# Fitting a nanobody to the strand and helices of a DUF218 protein

A tyrosine sits on a short strand at the heart of this site on a DUF218 domain-containing protein. Its ring offers a surface to lean on and its hydroxyl a hydrogen bond, while nearby helices add a mix of charged and nonpolar side chains.

Target sequence: MKTGFISDVNQIAGFLAERNIETLSRETLKAVSGQEQADAVLVFGNDLPYTAEFASEVFKKGIAKKMIFCGGIGHSTGRLRKAVGESPAYPWDTQELEDLTEAEIYARIACQIYKTDPADIYLDKESTNSGENAENALKIIKEHGIGKQILILIQDPLLQKRASASLKRYETESRIISYAPFIPRLKEDGAWQTEIKNLWSRERMLQLILGEISRLRDDENGYGPRGKDFIVHVDVPEPVIGAYERLKKEYPEIESGAR

Starting nanobody: EVQLVESGGRLVRTGGSLRLSCAASGYTISTYAMGWFRQAPGKEREVVAAIYPVLLVTWYADSVKGRFTISRDNAKNTVYLQMNSLKPEDTAVYYCARGGKYTYFGGPFFRADYWGQGTQVTVSS

In silico complex, binder last:
Amino acid sequence: MKTGFISDVNQIAGFLAERNIETLSRETLKAVSGQEQADAVLVFGNDLPYTAEFASEVFKKGIAKKMIFCGGIGHSTGRLRKAVGESPAYPWDTQELEDLTEAEIYARIACQIYKTDPADIYLDKESTNSGENAENALKIIKEHGIGKQILILIQDPLLQKRASASLKRYETESRIISYAPFIPRLKEDGAWQTEIKNLWSRERMLQLILGEISRLRDDENGYGPRGKDFIVHVDVPEPVIGAYERLKKEYPEIESGAR
Amino acid sequence: EVQLVESGGRLVRTGGSLRLSCAASGYTISTYAMGWFRQAPGKEREVVAAIYPVLLVTWYADSVKGRFTISRDNAKNTVYLQMNSLKPEDTAVYYCARGGKYTYFGGPFFRADYWGQGTQVTVSS
């Protein structure tokens, strides 16, 4: 593994794993918003079971009044089912999860592992992309009279920046707290610095980071206003673009993956 | 086609017991939230119990907690409501319902996309 590879991955992952407040706590939330409690925490579907664990721990601390899990069946669903079904941390095997959407798997983690009150949980079982996640979450908020002054968004760290930009495309009046559940960083030996289990394979991680930068760049091929107009404009720093170009050149066989 | 057929409603004495059944067809109950609602004359329909197979939990309205039990039999694709210690205020038409594509586990705000025809429960003094 080349030394430049680790530096380039870390440059991109650090950019993607958005946290627009220092700490997700009642004190910090009050300092930035005037309220100790958000109206809802939104969790968009992804490969990682840890996303639901983090959101559930935050919710248990009273950071938000309601939880909304979004995610139907898509390309990442098989990876999530495998990560949960093969892990000794969870009491369900892959067969028990076979018919469940991503939102449903996350809700089961919240209720069975973290004992979240089902009365506080809402599901979107149909969305298959970040734009649909955002639209369906906002529809749930409107239909159930959930407040939207302060919304917390939690996603796969590698998808966090674009998820935030997707939500902002549809919601302009809410304060959106974007908070990646962890900041991915490779050590010099190529292992993750975090001890979190059931993360991405090397190939999956590369597909995600390369695809995400491609989508976030506001040019004719991206998702921003100058391209497909699926998300609000995002400034991608020159060092991140440089890291992206080097990795893309070094790994031309890696196809940009969908979420 | 999704169909829900309730059965078991009848006249019972105060303090009696009754078991309602809801046979589902057109889908498998193992992955959908299911609820029992009731509507007394002149009152709004209210949820009394819900079972959330995905969440592996049940929920009960305070007025029936400890007296009613929701359960399911996946092999028969059927949901049940066991009602014990019945009171005259339990008199109502009872409806079985299924949660929709935006499944909402908010207990009193359970939102259904399919309903049964209802079964009358009458509790005499």
């Amino acid at each position: 593994m080349k030394t430049g590879f680790i530096s380039d991955v870390n440059q991109i992952a650090g950019f993607l794993a958005e946290r627009n407040i220092e700490t997700l706590s009642r004190e910090t939330l009050k300092a930035v918003s005037g309220q100790e409690q958000a109206d809802a925490v939104l969790v968009f579907g992804n490969d990682l079971p840890y996303t639901a664990e983090f959101a559930s721990e935050v919710f248990k601390k009273g950071i938000a009044k309601k939880m909304i899990f979004c995610g139907g069946i898509g390309h990442s669903t098989g990876r999530l089912r495998k990560a949960v079904g093969e892990s000794p941390a969870y009491p369900w095997d892959t067969q028990e999860l076979e018919d469940l959407t991503e939102a449903e798997i996350y809700a089961r983690i919240a209720c069975q592992i973290y004992k979240t009150d089902p009365a506080d949980i809402y599901l979107d079982k149909e969305s298959t992309n970040s734009g649909e996640n955002a639209e369906n979450a906002l529809k749930i908020i409107k239909e159930h009279g959930i407040g939207k002054q302060i919304l917390i968004l939690i996603q796969d760290p590698l998808l966090q920046k674009r998820a935030s930009a997707s939500l902002k495309r549809y919601e302009t009046e809410s304060r959106i707290i974007s908070y990646a559940p962890f900041i991915p960083r490779l050590k010099e030996d190529g292992a993750w610095q975090t001890e979190i289990k059931n993360l991405w394979s090397r190939e999956r991680m590369l597909q995600l980071i390369l695809g995400e930068i491609s989508r976030l760049r506001d040019d004719e091929n991206g998702y921003g206003p100058r391209g497909k107009d699926f998300i609000v404009h995002v400034d991608v720093p020159e060092p991140v673009i440089g890291a992206y170009e080097r990795l893309k050149k070094e790994y031309p066989e890696i196809e940009s993956g969908a979420r | 086609e999704v169909q829900l057929v309730e059965s078991g409603g009848r006249l019972v004495r105060t303090g009696g017991s009754l078991r309602l059944s809801c046979a589902a067809s057109g889908y498998t109950i193992s992955t959908y939230a299911m609820g029992w609602f009731r509507q007394a004359p002149g009152k709004e329909r209210e949820v009394v119990a819900a079972i959330y197979p995905v969440l592996l939990v049940t929920w009960y309205a305070d007025s029936v907690k400890g007296r009613f039990t929701i359960s399911r039999d996946n092999a028969k694709n059927t949901v049940y409501l066991q009602m014990n210690s019945l009171k005259p205020e339990d008199t109502a038409v009872y409806y079985c319902a299924r949660g929709g594509k935006y499944t909402y586990f908010g207990g009193p705000f359970f939102r259904a996309d399919y309903w049964g025809q209802g079964t009358q429960v009458t509790v005499s003094s």

All the structures and binding outcomes here come from computation, with nothing measured in a lab. Residues are numbered sequentially along each chain, not by an antibody scheme.

That tyrosine is the target's Y122, in the strand from I121 to D124. The starting nanobody lays its CDR3 loop along this strand and its CDR2 loop against the target helix spanning E104 to Q112. Each candidate is built on the best design so far, called the working design.

## CDR3 along the strand

Between the starting design and the F105V/G106K candidate, the predicted better binder is the starting design, by far. The binder's F105 rests on the target's P118, I121 and L123, with G106 grazing P118 and A119. The candidate has no reliable pose, and the two substitutions' effects cannot be separated.

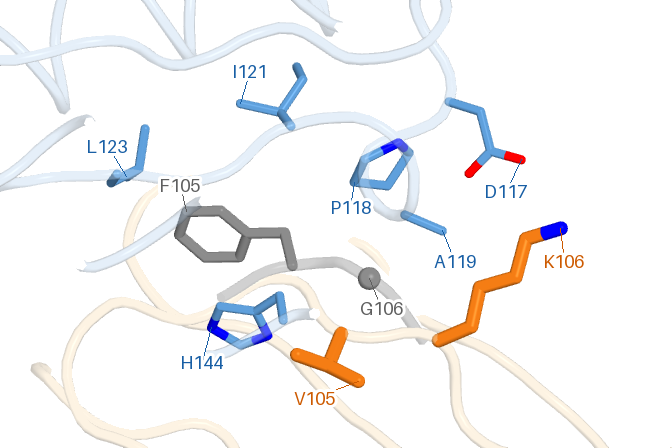
F105V/G106K near the target's P118, I121 and L123, with old side chains gray, new ones orange and target residues blue. The close-ups each come from a single predicted structure, whose polar contacts are dashed; a bond that most other predictions lack is treated as absent in the text.

When K101H/Y102G is modeled, the complex is stabilized, and this becomes the working design. The binder's K101 had a backbone hydrogen bond to the target's K125, and Y102 lay against D124, N136 and K139. Their replacements only brush the target. The binder's L56 gains contact with the target's W92, but more is lost along the strand, so the contacts don't explain the improvement.

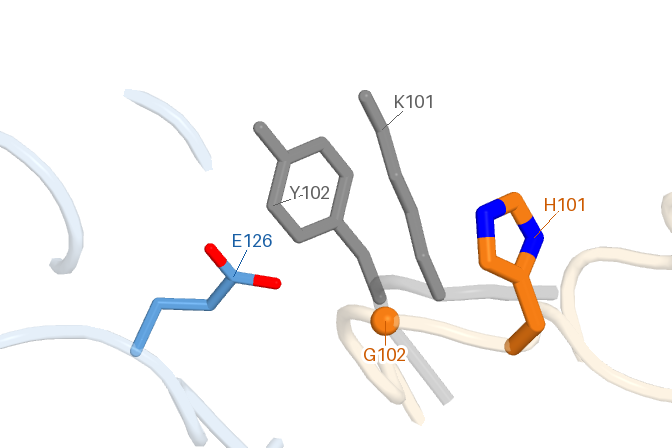
K101H/Y102G beside the target's E126, with the old binder laid onto the new pose.

## CDR2 on the helix, CDR3 beside it

Predicted binding by V54R/L55D/P108W trails far behind the working design. The binder's V54 nestles against the target's L100 and E104, L55 against A107 and C111, and P108 against A119. No dependable pose remains. Charges may suit these largely nonpolar contacts poorly, though the bulky tryptophan could also contribute.

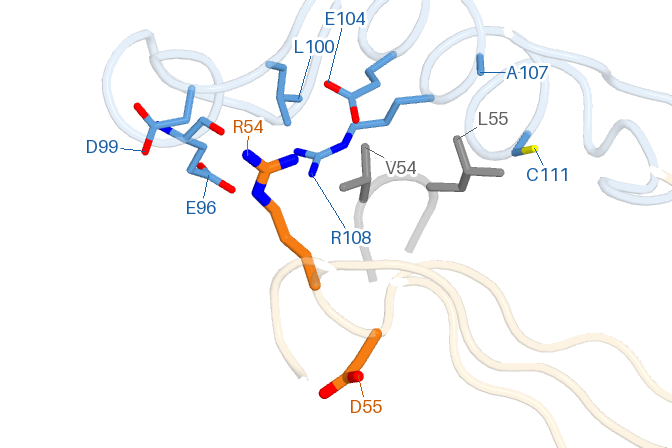
V54R/L55D laid onto the earlier pose, near the target's L100, E104, A107 and C111.

Versus the working design, P53L/V54D/G107K is expected to be a much weaker binder. It cannot be placed with confidence. Aspartate at binder position 54 might repel the target's E104, while lysine replaces a glycine whose backbone bonds to the target's I121. The binder's P53 hardly reaches the target's R108, but may shape its own loop.

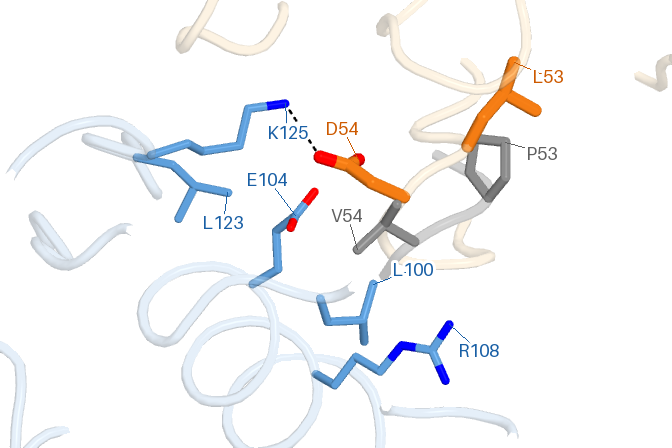
P53L/V54D with the target's L100, E104 and R108.

All told, V54S/F105H is predicted to bind more strongly, and both substitutions carry forward. The binder's S54 keeps valine's backbone bond to the target's R108 and adds a hydrogen bond to E104, a natural partner for a hydroxyl. Binder position 105 moves from the target's L123 to the rings of Y122 and H144. Either change could account for the gain.

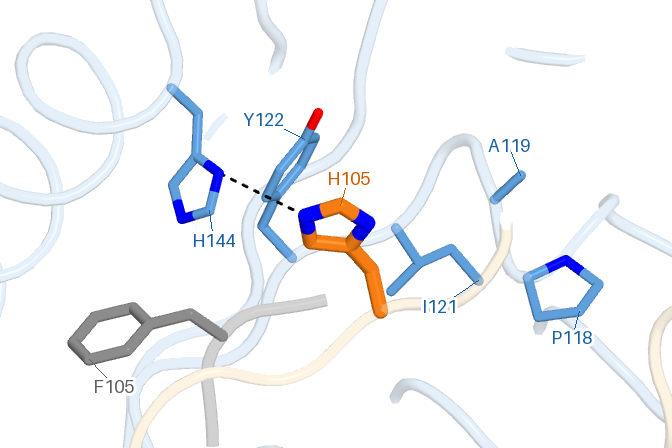
F105H near the target's I121, Y122 and H144, with the old binder laid onto the new pose.

The binder bearing L56G/H105K is computed to stick far worse than the working design. Glycine removes the leucine side chain that lies on the target's W92, R108 and Q112, and lysine removes the ring against Y122 and H144. Losing packing in both loops may be why no convincing pose emerges.

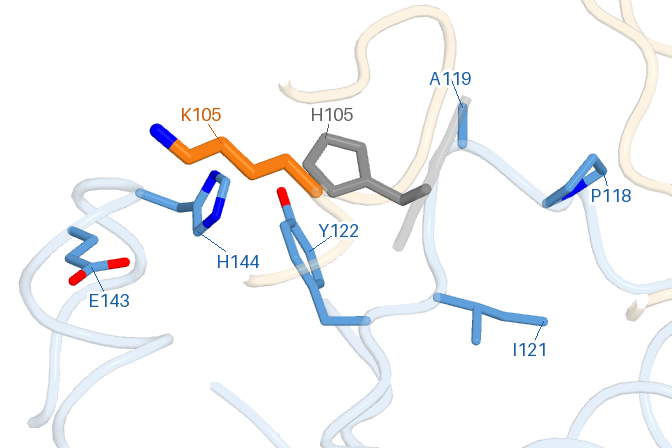
H105K laid onto the earlier pose, beside the target's Y122, E143 and H144.

## Around the target's K125 and H144

Of the working design and G102K, neither is the better predicted binder, so glycine stays. Where G102 only skims the surface, lysine makes a backbone bond with the target's K125 and leans on E126. The binder's R111 meanwhile loses its packing against the target's H144, which may offset those additions.

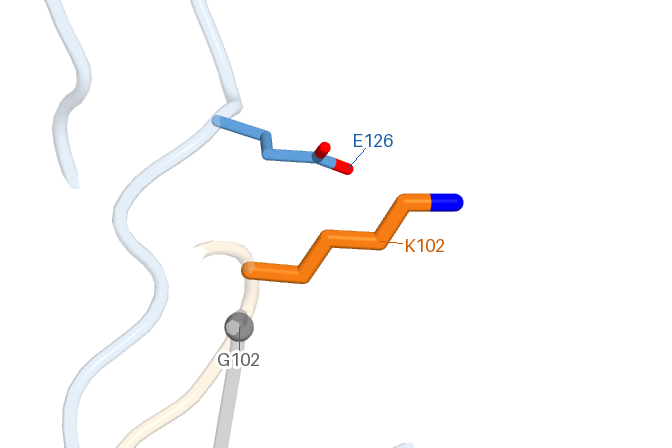
G102K next to the target's E126.

Modeling Y52L/R111K leaves the complex about as stable as before, and the pair is not kept. Binder position 52 has no lasting contact with either side chain. Lysine gives up R111's salt bridge to the target's E143 and its contact with H144, so these appear dispensable in this setting.

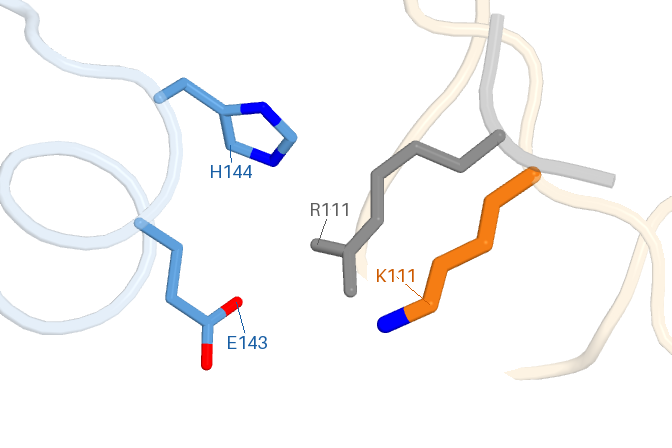
R111K with the target's E143 and H144.

Predicted binding by F109D surpasses that of the working design, which it replaces. The binder's phenylalanine only grazed the target's Y122 and H144, whereas aspartate sits against Y122 and hydrogen-bonds to it. This substitution stands alone, so it earns the credit: a short hydrogen-bond acceptor seems to serve better here than a loosely placed ring.

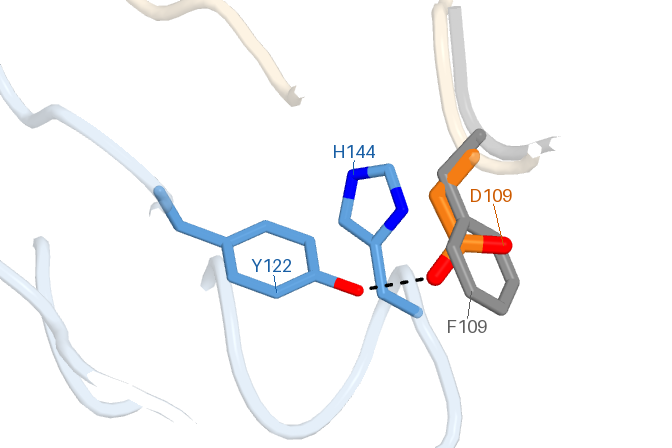
F109D with the target's Y122 and H144.

## The middle of CDR3 and its neighbors

Against the working design, L55D/G106I/R111T is a far weaker binder in the prediction. Aspartate abandons L55's contacts with the target's E104, A107, C111 and Q112, and the neighboring S54 loses its bonds to that helix too. The binder's I106 touches the target's P118 but lacks glycine's backbone bond to I121. T111 gives up the salt bridge to the target's E143.

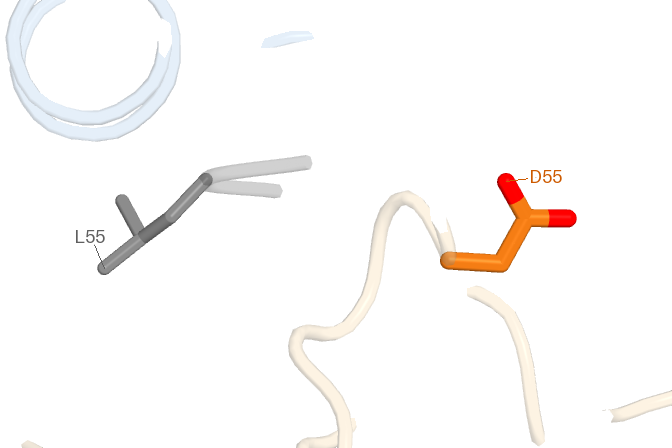
L55D, with the old binder laid onto the new pose and no target residue close enough to draw.

Overall, G106D/G107Q is expected to bind much more weakly. The binder's G106 pairs its backbone with the target's I121, and G107 passes close to P118 and A119. The candidate finds no trustworthy pose, perhaps because this stretch needs glycine's small size or flexibility.

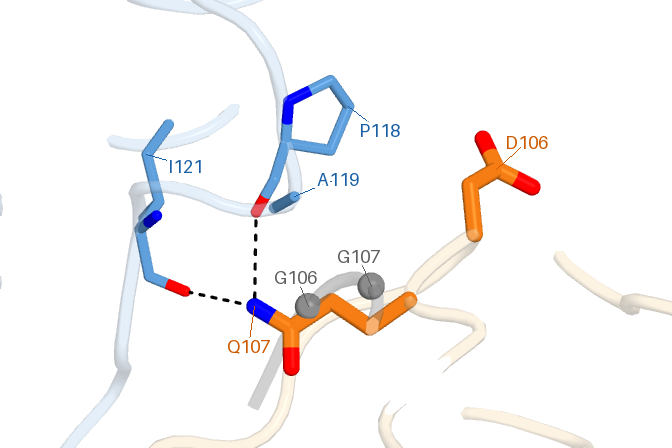
G106D/G107Q beside the target's P118, A119 and I121.

With Y104R, the nanobody is predicted to hold the target far less well than the working design does. Tyrosine rests on the target's L123 and bonds to its backbone. Arginine instead shifts to A119 and Y122, close to the target's positively charged K66, while the binder's H101 and G102 lose their bonds to K125. Charge repulsion and a displaced loop are both plausible causes.

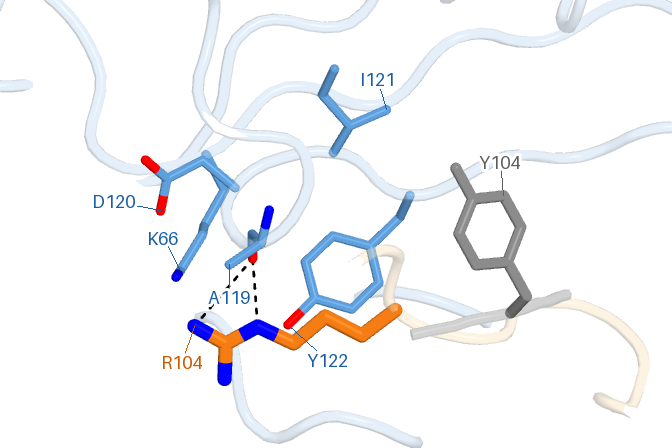
Y104R near the target's K66, A119 and Y122, with the old binder laid onto the new pose.

Between H101R/G107Y/D109L and the working design, the prediction favors the working design. The binder's Y107 gains packing on the target's P118 and A119, but R101 loses the backbone bond to K125, and leucine cannot reproduce D109's hydrogen bond to Y122. The binder's G102 and G106 also lose backbone bonds, and the added packing apparently fails to compensate.

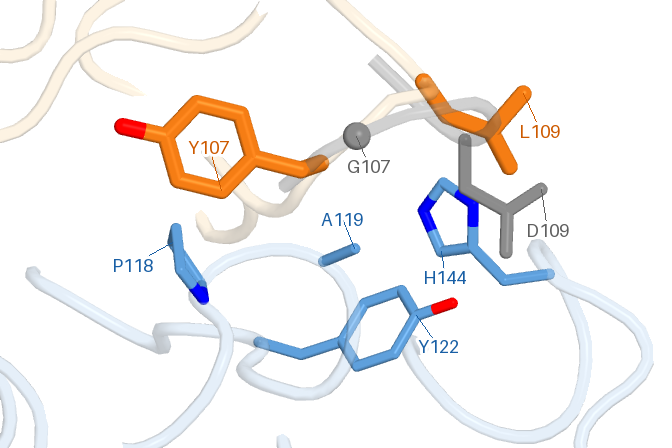
G107Y/D109L with the target's P118, A119, Y122 and H144.

When T58K/Y104V/H105V is modeled, the complex becomes more stable, and all three enter the working design. The binder's V104 moves from the target's L123 to A119 and Y122. V105 leaves the target's Y122, I140 and H144 for P118, I121 and L123, pairing its backbone with I121. Valine's preference for strand geometry may help. The binder's K58 makes no lasting contact, though no substitution is tested alone here.

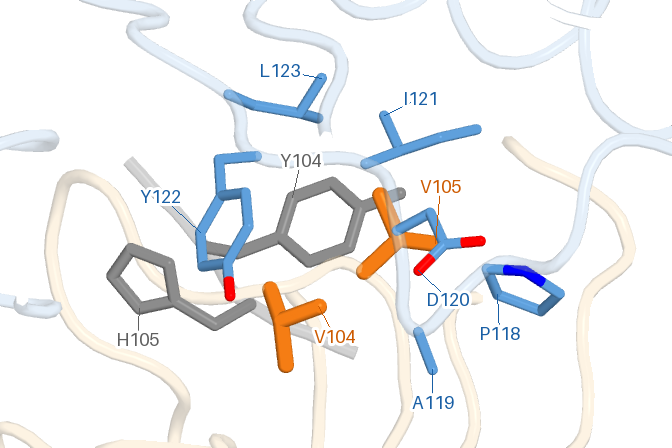
Y104V/H105V along the target's P118 to L123, with the old binder laid onto the new pose.

Computed binding by Y52L/V104Y/R111D falls far short of the working design. The binder's Y52 now hydrogen-bonds to the target's E104 and K125, which leucine's side chain cannot do. Tyrosine adds bulk where V104 meets the target's A119 and Y122, and D111 might repel the target's E143. Without a credible pose, the cause stays uncertain.

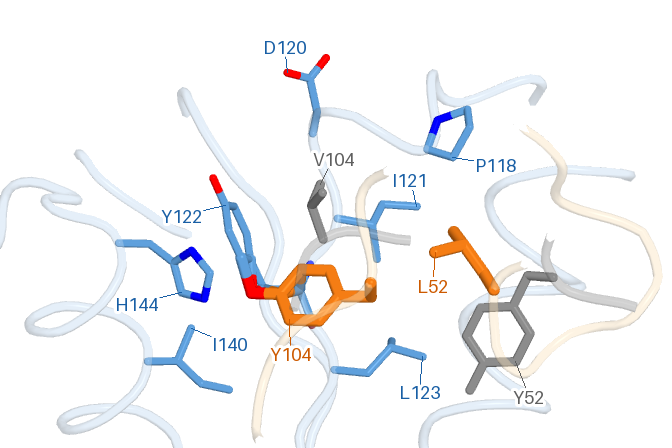
Y52L/V104Y with the target's P118, Y122, L123 and H144.

Compared with the working design, V105M is predicted to be the weaker binder. Methionine keeps contact with the target's P118 but loses I121 and L123, along with the backbone bond. A long, flexible side chain seems to seat this version of the loop less well than compact valine.

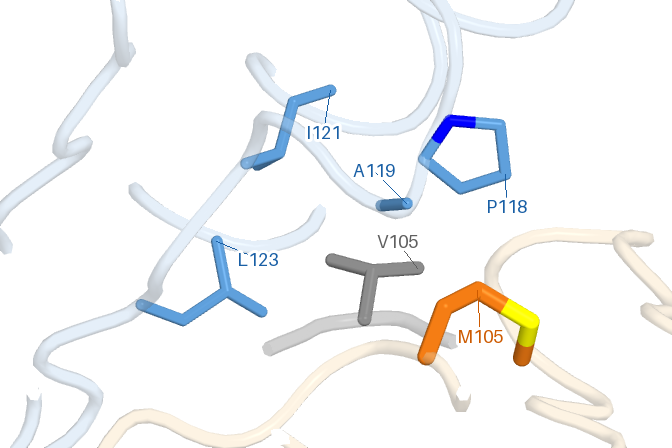
V105M beside the target's P118, I121 and L123.

## The whole interface

The best design overall is the T58K/Y104V/H105V candidate, which differs from the start by V54S/T58K/K101H/Y102G/Y104V/F105V/F109D. It is predicted to bind far better than the start, with a confidently modeled interface.

Its sequence: EVQLVESGGRLVRTGGSLRLSCAASGYTISTYAMGWFRQAPGKEREVVAAIYPSLLVKWYADSVKGRFTISRDNAKNTVYLQMNSLKPEDTAVYYCARGGHGTVVGGPDFRADYWGQGTQVTVSS

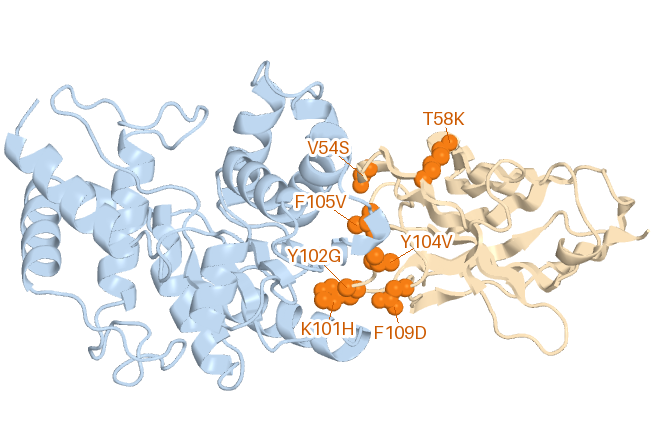
The final complex, with the target pale blue, the binder pale orange and side chains that differ from the start as orange spheres.

The predictions favor a CDR3 that pairs backbone to backbone with the target, through the binder's G102, V105 and G106 meeting the target's L123, I121 and A119. Compact valines work well together at binder positions 104 and 105. An aspartate at 109 supplies hydrogen bonds to the target's Y122 and H144, with the binder's R111 in a supporting role nearby.

In CDR2, the favored designs keep leucines at 55 and 56 against the target's helix, with a small serine at 54. In the best pose, the binder's Y52 also links the target's E104 and K125.

The clearest things to avoid in the binder are arginine at 104 and methionine at 105, each predicted to weaken binding on its own. Less certainly, because they come only in combinations, the predictions also disfavor charges at 54 or 55, loss of the leucine at 56, and larger residues in place of the glycines at 106 and 107.